The target is a bacterial Rieske domain-containing protein.

Target sequence: MEEKTEFLYVAQEQDIPLNERLFIEINEQPIVIFNLGGKLFAIGDVCTHDNGPVGDGQVDGYEVVCPRHGARFDIRSGKATKSPAFRDVPSYQIKVEDGKIFIKI

Starting minibinder sequence: QRIELDIPERIVRFRGATLIFRYGRNKNTGKLFLNALARDRRGRQRVRVHLFEPDEGERLRRVMMRELRRFRRANQ

Predicted starting complex, target first:
Amino acid sequence: MEEKTEFLYVAQEQDIPLNERLFIEINEQPIVIFNLGGKLFAIGDVCTHDNGPVGDGQVDGYEVVCPRHGARFDIRSGKATKSPAFRDVPSYQIKVEDGKIFIKI
Amino acid sequence: QRIELDIPERIVRFRGATLIFRYGRNKNTGKLFLNALARDRRGRQRVRVHLFEPDEGERLRRVMMRELRRFRRANQ
Repeated sequence: MEEKTEFLYVAQEQDIPLNERLFIEINEQPIVIFNLGGKLFAIGDVCTHDNGPVGDGQVDGYEVVCPRHGARFDIRSGKATKSPAFRDVPSYQIKVEDGKIFIKI
Repeated sequence: QRIELDIPERIVRFRGATLIFRYGRNKNTGKLFLNALARDRRGRQRVRVHLFEPDEGERLRRVMMRELRRFRRANQ
């Protein structure tokens, strides 16, 4: 089984304005990219409590708040930070080259 | 690893919404990609990223048409 991953082109920088977010689907994996203060962070768009989406949740500091039950995840790392979620969401490396955004899957 | 991409675009506008196709070939792996970025009338955006083996250009074209139909249905 091949374990090598690669950076995949997903968007242009202008597609995610300051303090906005962009929803991505790659190989049926939902991902959300946040532009927080000019830095880009990518996490899985799934609340680990109920497997529903989390990326539309309210942002509080560096955390996204799952709208259904209040679970929180650190946007920078994917770490679950408040119950009822106890498992982290995936986080993904981002590279920006020549105005193009790449994610390492 | 250096990533060199010249990414052509195809833009479709329909009833105030926009669909942008960005597609090409990864020069390092030979694999094809198709990104379908849809923005509805409210400004909400979503990108679907499709990957293809180097010889799957026909499938890429079929997926592009599927994404266009999906976009039109969502914005009728």

All structures and binding effects described here were computed, and none was measured.

The first mutant carried R46A, and its predicted binding was far weaker than that of the starting design. Binder R46, on strand 4, had rested against target F23, but with alanine the binder could not be placed reliably. A methyl group was probably too short to cover the aromatic ring. The starting design remained the current lead.

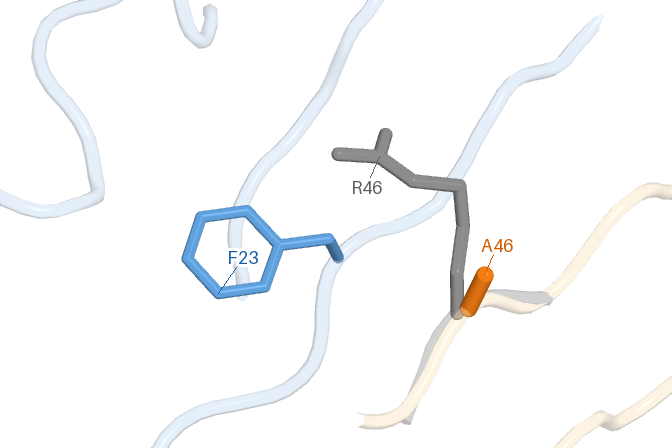
R46A laid onto the earlier design's pose near target F23, with the old side chain in gray, the new one in orange and the target in blue. Throughout, dashed lines are the polar contacts of just the one model drawn; the discussion ignores those that don't recur across predictions.

With R22L, on binder strand 2, the modelled interaction got much weaker. Arginine had lain against target Y9 and Q12 and formed a salt bridge with target D15. Leucine kept only the Y9 contact, the binder shifted, and binder N35 lost its packing against Y9. The position appeared to need more reach and polarity than leucine offered.

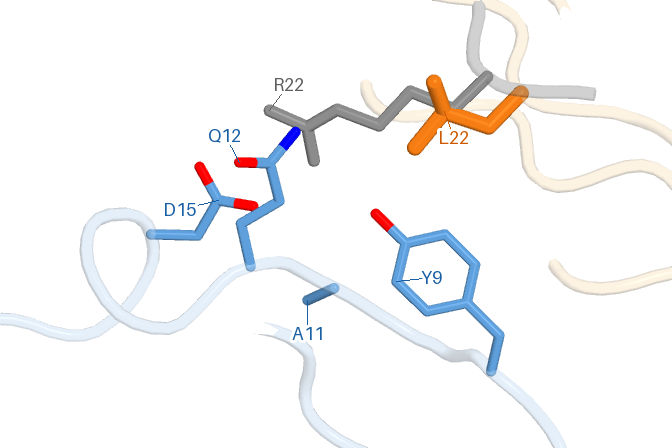
R22L with target Y9, A11, Q12 and D15.

The strand 4 swap V47A was predicted to be damaging. Alanine preserved the backbone hydrogen bonds to target F23 and E25, but it touched target I24 where valine had touched target L22. This suggested that strand pairing was only part of the job, and that valine's branched side chain added useful hydrophobic packing.

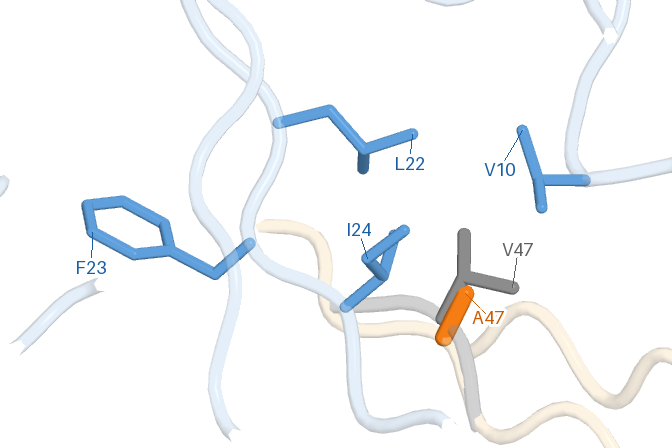
V47A with target V10, L22, F23 and I24.

Predicted binding was far weaker for V49F, further along the same strand. Valine had sat against target V10 and I26 while its backbone bonded to that of target E25. The mutant gave no dependable binding geometry, plausibly because the ring was too large to fit while the strands stayed paired.

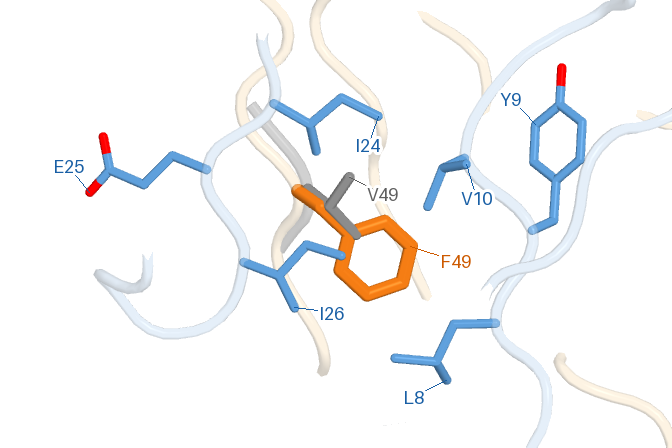
V49F with target L8, Y9, V10, I24, E25 and I26.

T29Y, in a binder loop, made the modelled interaction weaker. Threonine had only grazed target E6, whereas tyrosine settled against it, and binder R44 gained a contact with target F23. These added contacts did not explain the decline.

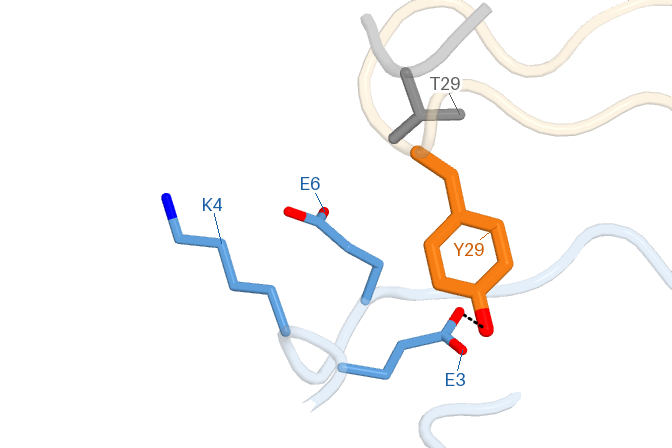
T29Y with target E3, K4 and E6.

The V49I mutant had weaker predicted binding than the current lead. Like valine, isoleucine met target V10 and I26 and held the backbone hydrogen bond to target E25, so the contacts offered no explanation. One possibility was that even a single extra carbon crowded the site.

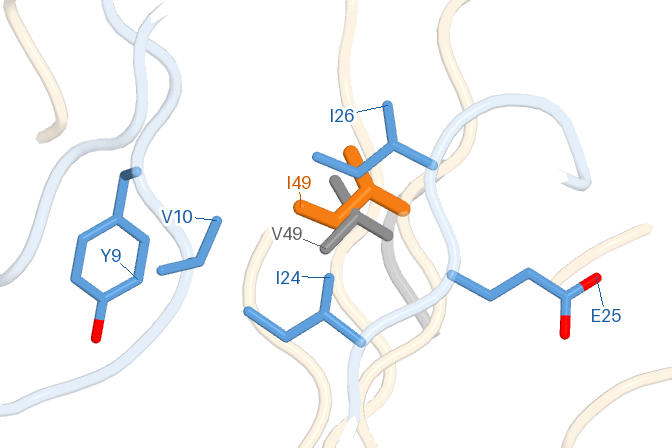
V49I with target Y9, V10, I24, E25 and I26.

R22K was predicted to be damaging. Lysine stayed against target Y9 but lost both the contact with target Q12 and the salt bridge to target D15, and binder R46 came away from target F23. Positive charge alone therefore seemed insufficient. Arginine's longer reach and broad guanidinium group may have let it span target residues that neither lysine nor leucine could.

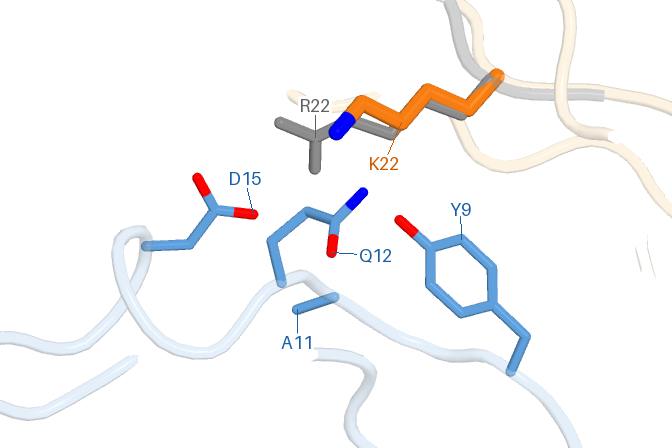
R22K with target Y9, A11, Q12 and D15.

The modelled interaction got far weaker with V47K. Valine had supplied a compact, nonpolar partner for target L22, and the lysine mutant had no trustworthy placement on the target. A long, charged side chain was probably costly to bury beside the paired strands. The starting design was still the current lead.

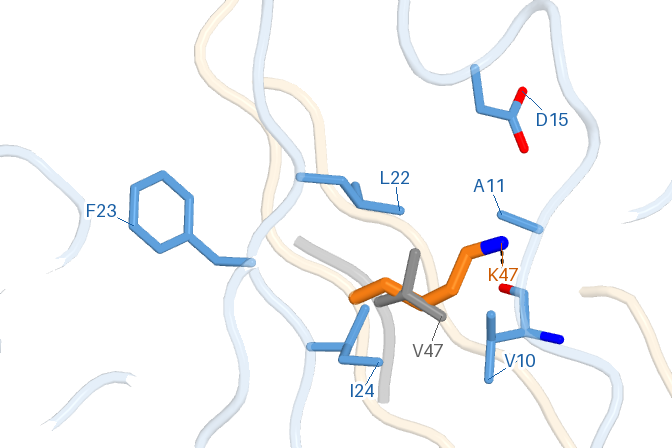
V47K with target V10, A11, D15, L22, F23 and I24.

The double swap Q45L/R46K, on strand 4, was predicted to be advantageous. Binder Q45 had touched target L22 and hydrogen-bonded to the backbone of target D15. Leucine gave up that bond, packed against both residues and formed a backbone hydrogen bond with target F23, extending the strand pairing. Binder K46 kept arginine's contact with F23, and binder R44 now reached that ring too. Better packing at position 45 was a plausible cause, but neither swap was tested alone. Both were carried forward in the new current lead.

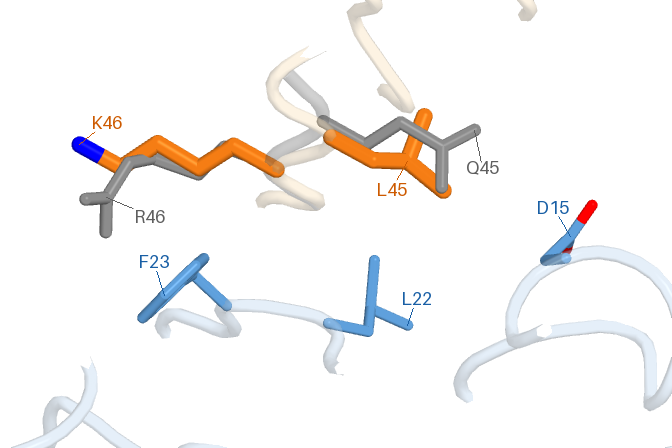
Q45L/R46K with target D15, L22 and F23.

Adding R44F on the same strand made predicted binding stronger. Arginine had touched target F23 and formed a salt bridge with target D56, while phenylalanine lay against target R21, F23 and D56. Binder R42 took over the salt bridge and also met F23, and binder K46 gained a salt bridge with target E25. An aromatic ring seemed to suit this patch, with a neighbour supplying the charge. Although binder I3 lost touch with target F102, and binder L37 with target D15, this mutant became the current lead.

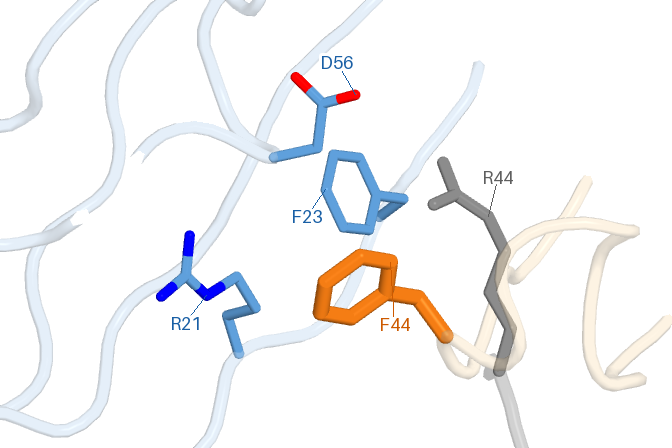
R44F with target R21, F23 and D56.

Against that lead, L45V was predicted to be severely damaging. Valine still touched target L22 but lost leucine's contact with target D15 and its backbone bond to target F23. Binder L37 returned to D15, yet binder R42 lost target F23 and D56, and binder F44 lost target R21. The shorter, beta-branched residue apparently unsettled this whole end of the strand.

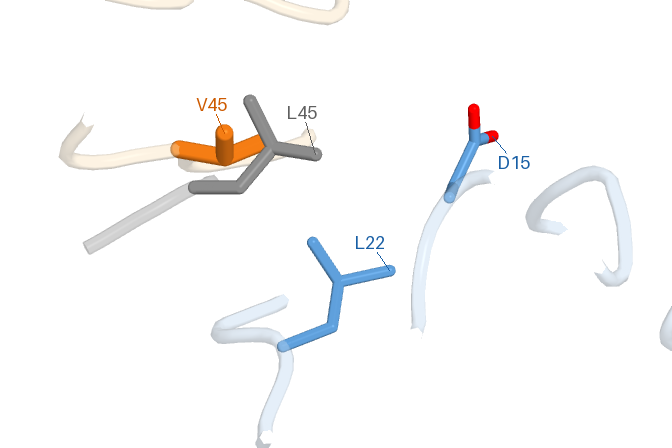
L45V with target D15 and L22.

V47M made the modelled interaction much weaker. Methionine retained valine's contacts and reached further, to target V10 and A11, while binder I3 regained target F102. However, binder N35 lost its hydrogen bond to the backbone of target Y9, and binder R42 left target F23 and D56. The longer side chain may have gained local packing at the expense of the surrounding fit.

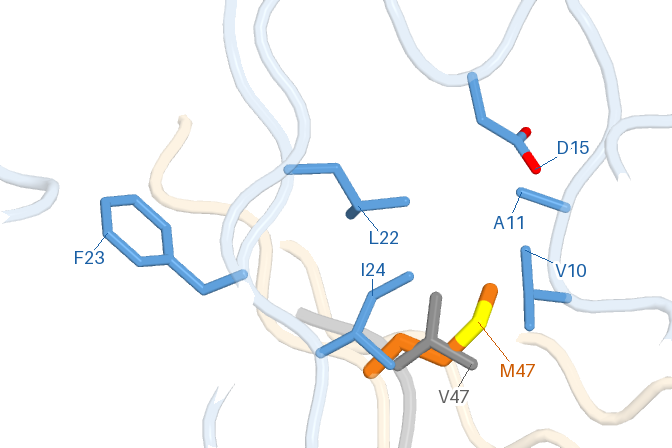
V47M with target V10, A11, D15, L22, F23 and I24.

For V49K, predicted binding was far weaker than for the current lead. No reliable bound arrangement emerged, so lysine's contacts could not be assessed. Valine's partners, target V10 and I26, were both hydrophobic, and lysine probably brought too much length as well as a charge that was hard to bury.

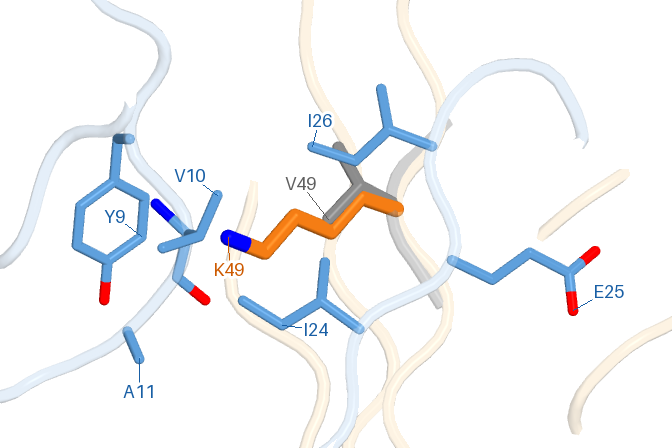
V49K laid onto the earlier design's pose, with target Y9, V10, A11, I24, E25 and I26.

With P8T, on binder strand 1, the modelled interaction got stronger. Neither proline nor threonine made a lasting contact with the target, but binder I3 gained packing against target F7 and F102 and a backbone hydrogen bond to target E97. The effect was presumably indirect: proline restricts the backbone and lacks an amide hydrogen, so strand-friendly threonine may have helped the N-terminal segment settle. P8T was kept in the current lead.

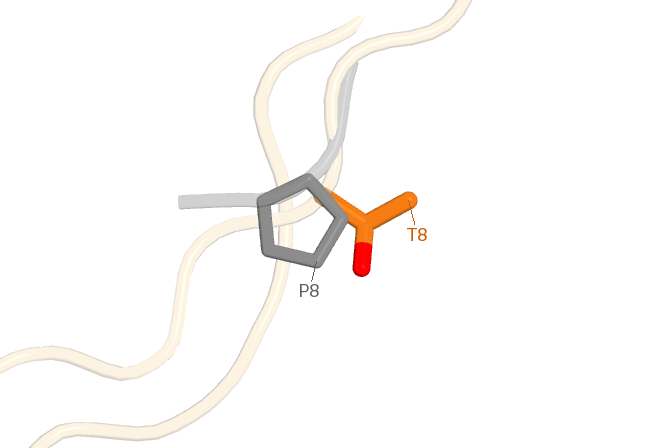
P8T, with no target residue near enough to be drawn.

R2V, in the binder's N-terminal loop, was predicted to be tolerated, with essentially no change. Arginine's salt bridge to target D98 disappeared, and valine only brushed target E97. That ion pair seemed to contribute little, as is common for charges open to water. The current lead kept R2.

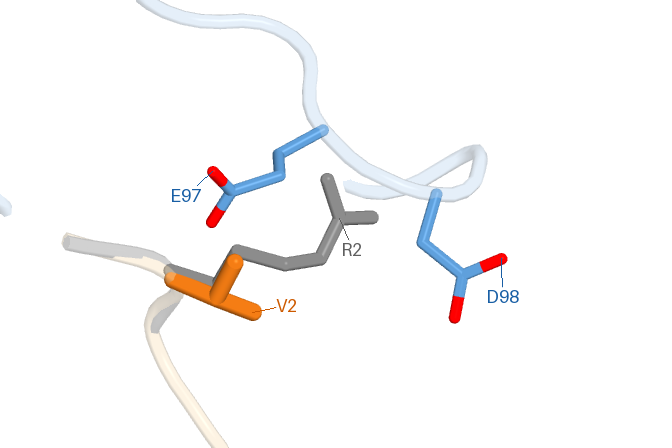
R2V with target E97 and D98.

R2D left predicted binding about the same. Aspartate lost the salt bridge to target D98 and sat against target E97, bringing like charges close together. The lack of a clear penalty suggested that the end of the chain could accommodate either charge. The swap was not carried forward.

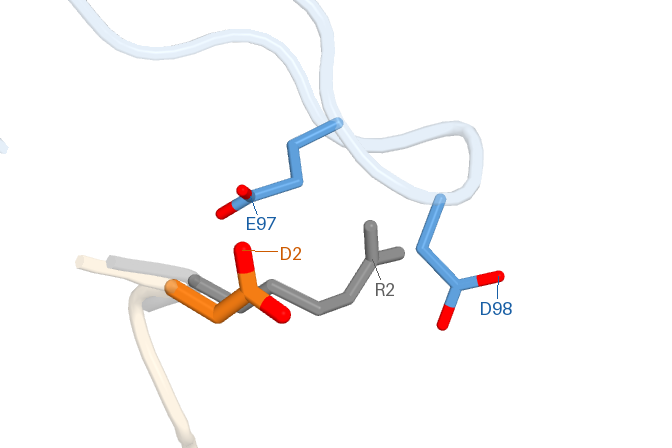
R2D with target E97 and D98.

The best design overall carried P8T/R44F/Q45L/R46K. Its predicted binding was far stronger than that of the start, and its interface was modelled with confidence.

Final sequence: QRIELDITERIVRFRGATLIFRYGRNKNTGKLFLNALARDRRGFLKVRVHLFEPDEGERLRRVMMRELRRFRRANQ

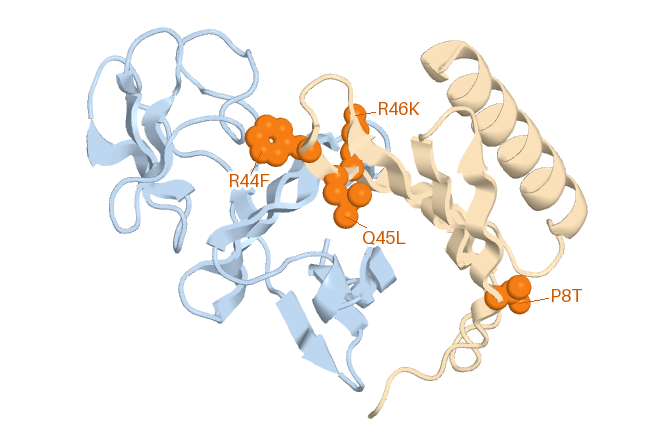
The whole final complex, with the target in pale blue, the binder in pale orange and the side chains that differ from the start as orange spheres.

Taken together, the predictions favored a binder whose strand 4 paired with the target backbone at F23 and E25 and carried closely fitted hydrophobic side chains. That meant leucine rather than valine at binder position 45, against target D15 and L22; valine at 47, against target L22; and valine at 49, against target V10 and I26. Around target F23, they favored phenylalanine at binder position 44 and a long, basic residue at 46, with binder R42 pairing with target D56. Arginine was preferred at binder position 22, where it spanned target Y9, Q12 and D15.

Threonine was favored over proline at binder position 8, while position 2 accepted basic, nonpolar and acidic residues. Binder I3, L5, I7 and F33 covered the target surface around F7, Y9, K100 and F102. Binder N35 bonded to the target backbone, R48 paired with target E25, and L51 met target L8, though none of these positions was varied.

The predictions argued against enlarging or charging binder positions 47 and 49, trimming 46 or 47 to alanine, putting leucine or lysine at 22, and placing tyrosine at 29. Extra contacts alone were a poor guide, and even conservative swaps on the paired strand could make predicted binding weaker.